Engineer: An arginine sits beside a hydrophobic patch on our target, the ATP-binding protein of a bacterial ABC transporter. The binder is a nanobody, and numbering is sequential along each chain.

Target sequence: MLVTEKLTKRYGDFAAVEDLNLTVKEGAIFGFLGHNGAGKTTTLSMLTTLLLPTGGKASIAGLDVVKDNFKVRSLLGYLPESVMLYGDLTAAENLSFFGKLSGVEKVDDRIDEVLGLLGFMDWKDKKVKTFSKGMRQRIGIAQAILHKPKVLFLDEPTSGLDPQGTQGICVIFY

Starting nanobody: QVQLVESGGGLVQAEGSLRLSCLVSGDPIIFKDMGWYRQAPGKQREFVARIDFLGKTSYADSVRGRFTISKDNSKKTLYLQMGSLQPEDTAVYYCRLDSSPPYWGQGTQVTVSS

A model of the two together, with the target as the first chain:
């Protein structure tokens, strides 16, 4: 569960985020729509422990993003808008590389698990350079969840389809 | 193994409503794209509606505005709310898990009488 209570970020007299109250339950996919950009990016930065709130509080899986920031970071996955993958490597080779860098235990078993979760097993041994943008996004999601986060944040996953509605998405796992 | 089971079909009068369900066993569906297809007797299976894992929906022109697809990840269930039903909507309705490899349900009959 992700909860905010009067979450606020101010820069002097300017309130980038003010009194945000939000509850996102397990198994939910929640979209952040930020027409002025600053509100969405600032909120995402606070929830990912990159930016301290000015007021209010936020919790992820019952952990406070300020007081428990180190533990909260271990529960997070993040997919940036531009996914950087090695085109000459297969999907599995990319995931093995990033999983080993992240210290993932039994990385080969975990790769199969996440590819199954994404419905992407048939592509396991195909080179990423042959993938569409959407297929590369799926591998990016797989990479971002290798360490079994409780929350996945997606930055503008629909950028090619939504020219003005910049959207951050969070996915809460069980 | 992944298995899809449709339910909620039946006989309904024209202008009536039905809600189809598709229960998925074996795997979570949170990152799965899913859809509904239908096949009337003697005709080819045709697309009805699709929902991607981000919740974006698309519909065949023949059902747009009358049908609503939705997905409940916690219940592993895909839904099709069908309203303003007409006799031409009569078909076997199939749930599809749009993955690689794909999976299909066995279908549920919808019959719309005039």
């Amino acid at each position: 569960m992700l909860v905010t209570e009067k979450l606020t970020k101010r820069y002097g007299d300017f309130a980038a985020v003010e009194d945000l109250n939000l509850t996102v339950k397990e198994g939910a996919i929640f979209g952040f729509l930020g027409h002025n950009g600053a509100g969405k990016t600032t909120t995402l930065s606070m929830l990912t422990t990159l930016l301290l709130p000015t007021g209010g509080k936020a919790s992820i899986a019952g952990l406070d993003v300020v007081k428990d920031n180190f533990k909260v970071r271990s529960l997070l996955g993040y997919l940036p808008e531009s996914v950087m993958l090695y085109g000459d490597l297969t999907a599995a080779e990319n995931l093995s590389f990033f999983g080993k860098l992240s210290g993932v235990e039994k990385v080969d078993d975990r790769i199969d698990e996440v590819l199954g979760l994404l419905g992407f097993m048939d592509w396991k041994d195909k080179k990423v350079k042959t993938f569409s943008k959407g297929m590369r996004q799926r591998i990016g999601i797989a990479q971002a969840i290798l360490h079994k986060p409780k929350v996945l944040f997606l930055d503008e996953p629909t950028s090619g389809l939504d020219p003005q509605g910049t959207q951050g998405i969070c996915v809460i796992f069980y | 193994q992944v298995q899809l089971v449709e339910s909620g079909g039946g006989l309904v009068q024209a202008e009536g409503s039905l809600r189809l369900s598709c229960l998925v066993s074996g795997d979570p569906i949170i990152f799965k794209d899913m859809g509904w297809y239908r096949q009337a007797p003697g005709k080819q299976r045709e697309f009805v509606a699709r929902i991607d894992f981000l919740g974006k929906t698309s519909y065949a022109d023949s059902v747009r505005g009358r049908f609503t697809i939705s997905k409940d990840n916690s219940k592993k269930t895909l839904y099709l709310q069908m309203g303003s039903l007409q006799p031409e909507d009569t078909a076997v309705y199939y749930c599809r898990l749009d993955s690689s490899p794909p999976y299909w349900g066995q279908g549920t009959q919808v019959t719309v009488s005039s």

How do they meet?

Analyst: That arginine, target R138, forms a salt bridge with binder D33. The binder's CDR1 loop covers the patch, CDR2 lies against target R138, I141 and P157, and CDR3 follows target G119 to D122. All structures and outcomes here are computed predictions, with no laboratory measurement behind them.

Engineer: Binder F31 nestles among target L117, L118, I141, L152, V171 and F173, with a backbone hydrogen bond to R138. What does F31Y do?

Analyst: Predicted affinity falls sharply, and no reliable pose emerges. The added hydroxyl probably lacks a partner in this greasy pocket.

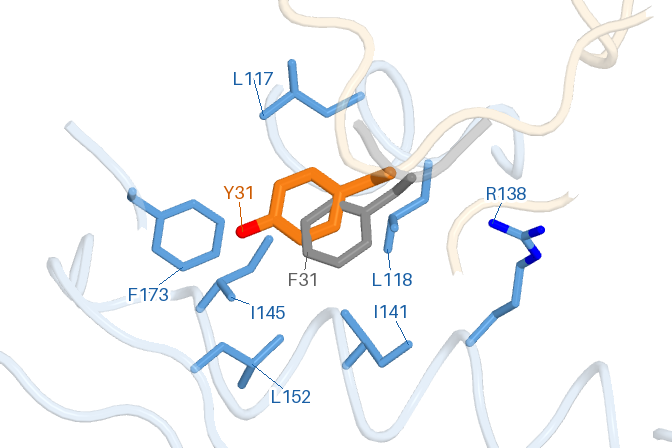
F31Y near target L117, L118 and I141, with the old side chain gray, the new orange and target residues blue. In every panel, a dashed line is a polar contact in that particular model; the description keeps to bonds found in a majority of the models.

Engineer: What about I30F+P101G? Binder I30 rests on target G27, I29 and V171, while binder P101 grazes target D122.

Analyst: This variant is expected to be a much weaker binder. Its placement is uncertain; a crowding ring or a loosened CDR3 could be responsible.

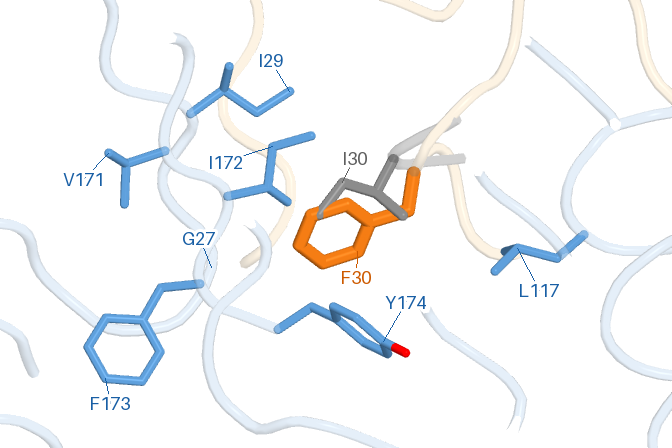
I30F beside target G27, I29 and V171.

Engineer: F31I+K32R changes the pocket residue and its neighbour, which touches target L118 and G119.

Analyst: Predicted affinity drops steeply, with no dependable pose. Branched isoleucine may fill the pocket poorly, though the arginine's effect cannot be separated.

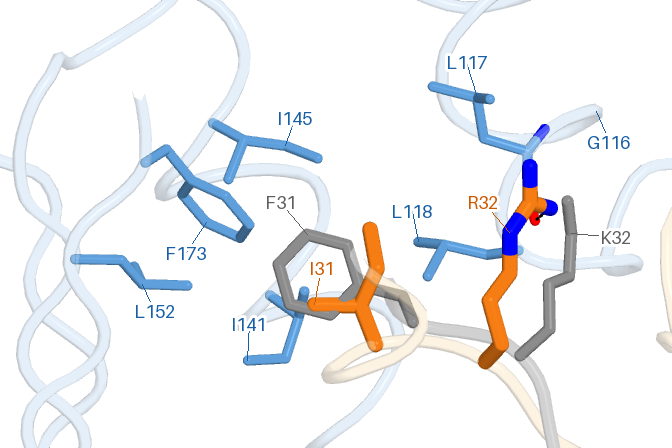
F31I+K32R near target L117, L118 and I141.

Engineer: And D33S+S100H? Binder D33 pairs with target R138, and binder S100 makes backbone hydrogen bonds to target G119, M121 and D122.

Analyst: Expect a far weaker binder. The complex is unresolved, but serine cannot supply the charge, and histidine may disturb the backbone pairing.

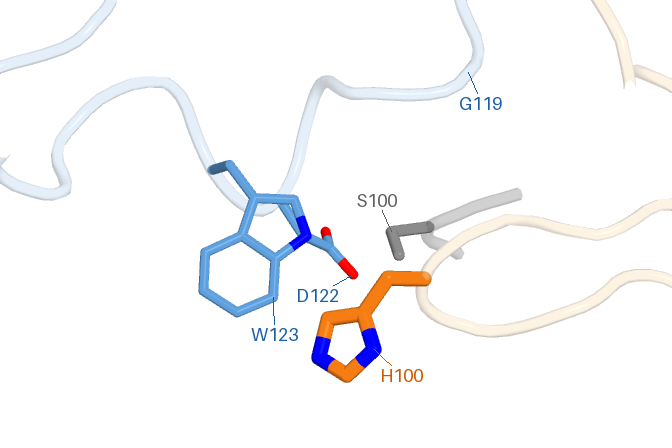
S100H laid onto the earlier design's pose, near target G119, D122 and W123.

Engineer: F31L+P101G alters the pocket residue and the proline by target D122. How does it fare?

Analyst: Predicted affinity falls, and the docking is uncertain. Leucine is hydrophobic but lacks the flat ring, which may matter, as may glycine's flexibility.

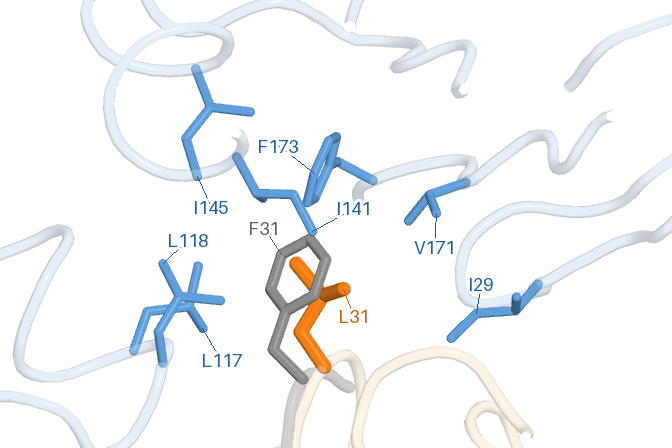
F31L among target L117, L118, I141 and F173.

Engineer: Binder S99 lies against target G119. What happens with S99A?

Analyst: It is expected to be a weaker binder. Alanine only brushes G119, and binder S100 loses its backbone bond to target M121 while gaining a hydrogen bond to D122. Serine may help position this loop.

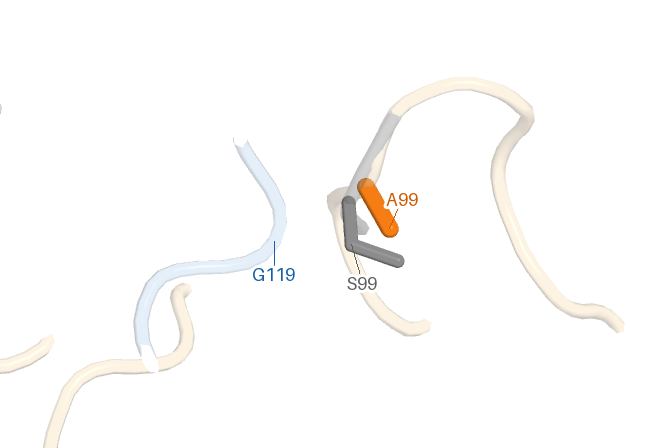
S99A next to target G119.

Engineer: Binder D27 hardly reaches target G116. What about D27G?

Analyst: The fall in predicted affinity is large, with no trustworthy pose. So faint a contact doesn't explain it; perhaps aspartate supports the shape of CDR1.

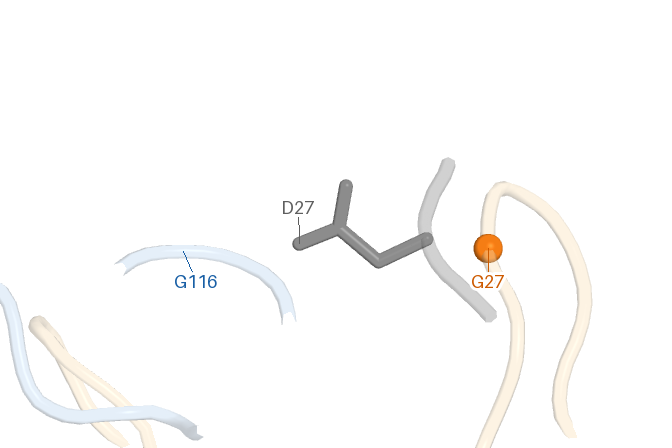
D27G next to target G116.

Engineer: F31W+L54R changes the pocket residue and the binder leucine touching target P157 and I169.

Analyst: A much weaker binder is predicted, without a settled placement. Tryptophan may be too big, and arginine puts a charge at a nonpolar contact.

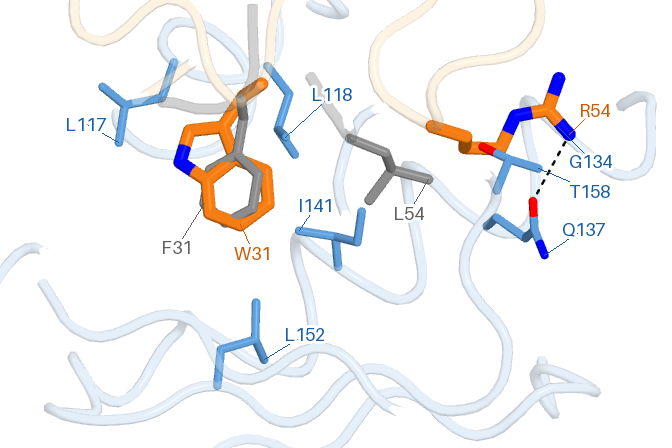
F31W+L54R near target L118, I141 and T158.

Engineer: And F31W+P101Y, pairing that pocket replacement with one beside target D122?

Analyst: Predicted affinity falls, and the pose is again unreliable. An oversized ring remains plausible, though tryptophan is not isolated here. The starting design is still the incumbent, our best so far.

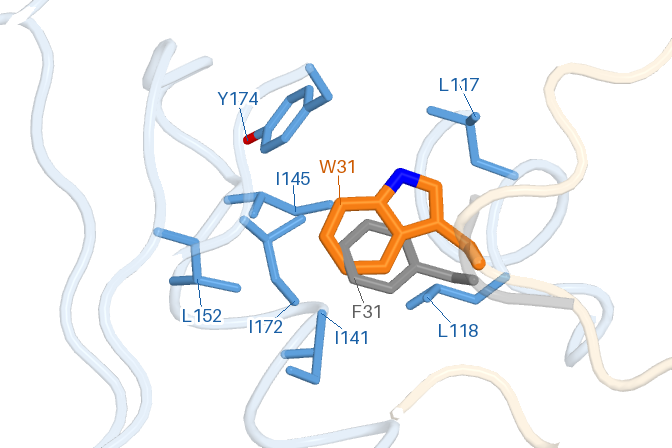
F31W among target L117, L118, I141 and L152.

Engineer: Binder P28 contacts target L117, and binder F53 leans on target R138 and I141. What does P28G+F53Y give?

Analyst: Predicted affinity rises, making this the incumbent. Y53 keeps the ring's contacts and hydrogen-bonds to target Q137, while G28 only skims L117. Binder K32 picks up L117 as F31 leaves it, and binder K56 forms a salt bridge with target D162. Tyrosine seems suited to the patch's polar rim, but either replacement could deserve the credit.

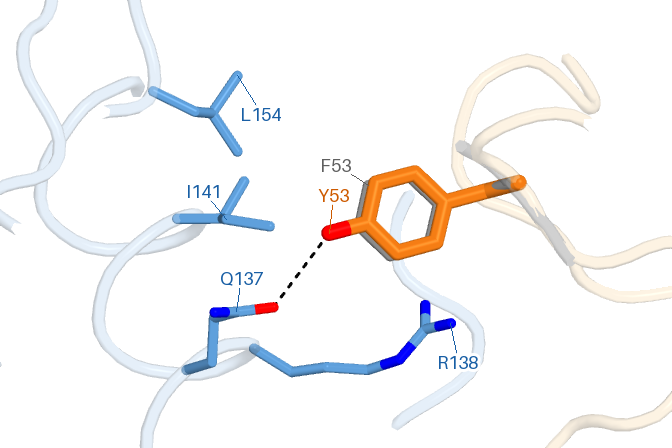
F53Y beside target Q137, R138 and I141.

Engineer: With both carried forward, binder D27 now rests on target L117. What about D27K?

Analyst: Predicted affinity falls a long way, leaving no credible pose. As with glycine, losing aspartate may unsettle the loop.

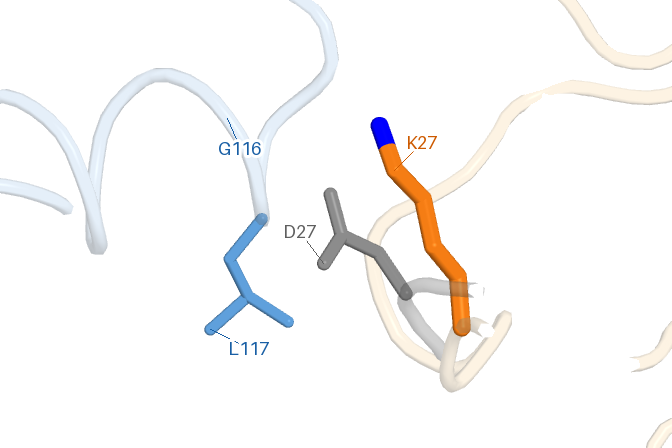
D27K near target G116 and L117.

Engineer: And G28F, where the binder's glycine skims target L117?

Analyst: That variant is expected to be a far weaker binder. Its position is unclear, but there is probably too little room for a ring.

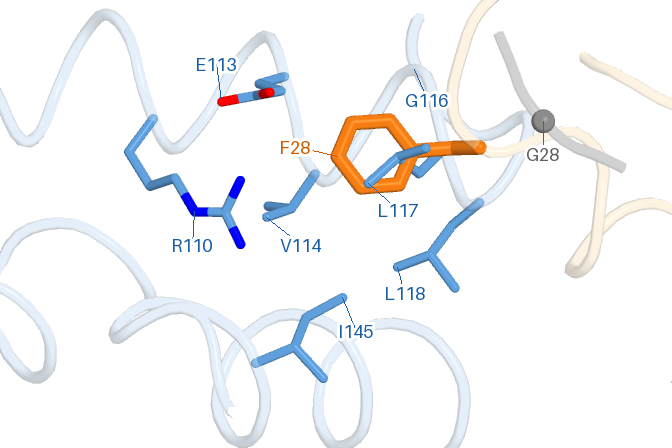
G28F laid onto the earlier design's pose, near target E113, V114 and L117.

Engineer: Take Y53F+P101G. The binder's tyrosine bonds to target Q137, and its proline now sits against target D122.

Analyst: Predicted affinity drops heavily, with no clear pose. Phenylalanine cannot make that hydrogen bond, but every variant containing P101G has lost ground, so the hydroxyl's share is unknown.

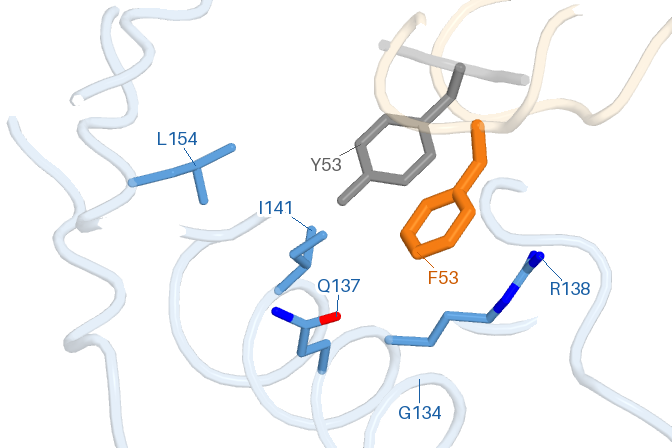
Y53F beside target Q137, R138 and I141.

Engineer: How about D27E+P101L, at the contacts with target L117 and D122?

Analyst: It is expected to be a weaker binder. Neither new residue holds a steady contact. Binder I30 trades target G27 for F173, binder F31 loses target L152, and binder S99 loses target G119. Both loops seem to shift, although the charge is preserved.

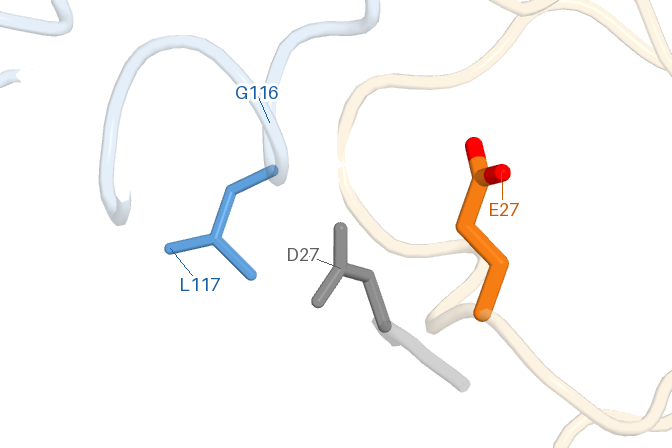
D27E near target G116 and L117.

Engineer: What does S99Y do to the binder serine lying against target G119?

Analyst: Predicted affinity falls sharply. Tyrosine still touches G119, but binder K32 loses that residue and its hydrogen bond to the backbone of target G116. Binder K56 also loses its salt bridge. Together with alanine, this suggests that serine's particular size and polarity fit here.

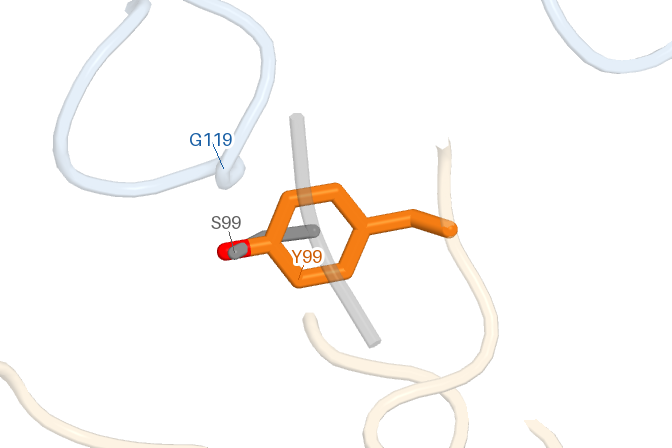
S99Y next to target G119.

Engineer: And G28S, at that light contact with target L117?

Analyst: Predicted affinity rises greatly, and this becomes the incumbent. Serine still only grazes L117, so direct contact doesn't explain the gain. Binder F31 regains L117, binder I30 reaches target Y174, and binder R50 meets target L161, although the K56 salt bridge goes. Serine may steady CDR1 better than glycine without phenylalanine's bulk.

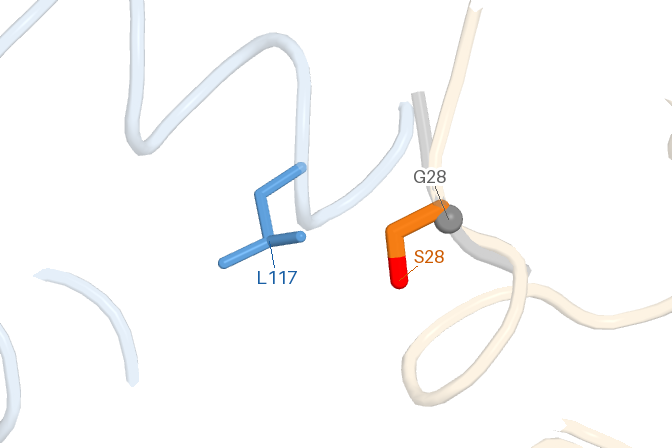
G28S next to target L117.

Engineer: From there, consider K56S+P101R. Binder K56 lies along target S159 and D162, and binder P101 against target D122.

Analyst: A much weaker binder is expected. S56 scarcely reaches S159, and R101 finds no lasting partner. Binder I30 loses target G27, I172 and Y174 and gains F173, while binder F31 gains target V171 and F173. Losing these outer supports may shift CDR1 across the patch, though neither replacement is isolated.

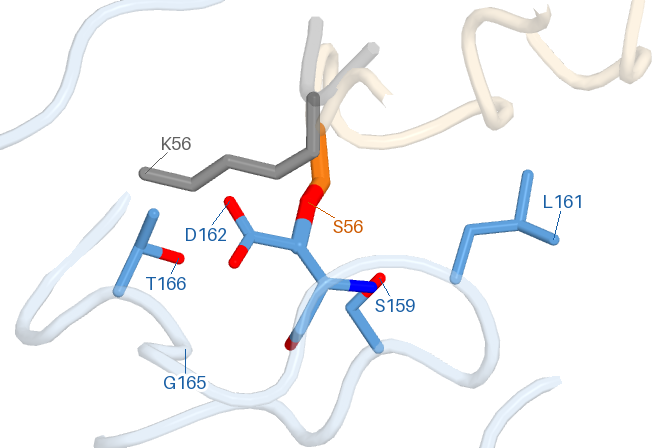
K56S near target S159, L161 and D162.

Engineer: Which design comes out best overall?

Analyst: The one carrying P28S+F53Y relative to the start. Its interface is confidently modelled, and it is expected to be a far stronger binder.

Final nanobody: QVQLVESGGGLVQAEGSLRLSCLVSGDSIIFKDMGWYRQAPGKQREFVARIDYLGKTSYADSVRGRFTISKDNSKKTLYLQMGSLQPEDTAVYYCRLDSSPPYWGQGTQVTVSS

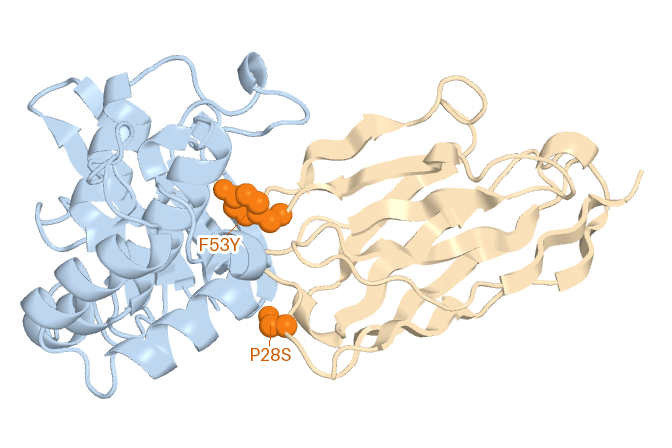
The final complex, with the target pale blue, the binder pale orange and side chains that differ from the start as orange spheres.

Engineer: So what does this target want from a binder?

Analyst: The predictions favor a closely fitted hydrophobic centre with polar anchors around it. Binder F31 fills the pocket lined by target L118, I141 and L152, with binder I30 alongside. Binder D33 supplies a negative charge for target R138, and binder Y53 offers a ring to that arginine and a hydroxyl to target Q137. Binder K32 and S100 hydrogen-bond to the target's backbone, while binder K56 and P101 rest on the edges, though these four are only ever changed in combination.

Lightly contacting binder positions matter too: the predictions favor aspartate at 27 and serine at 28 and 99. They argue against bulky rings at those serines and against tyrosine at 31, and no variant that gives up F31 or P101 improves predicted affinity.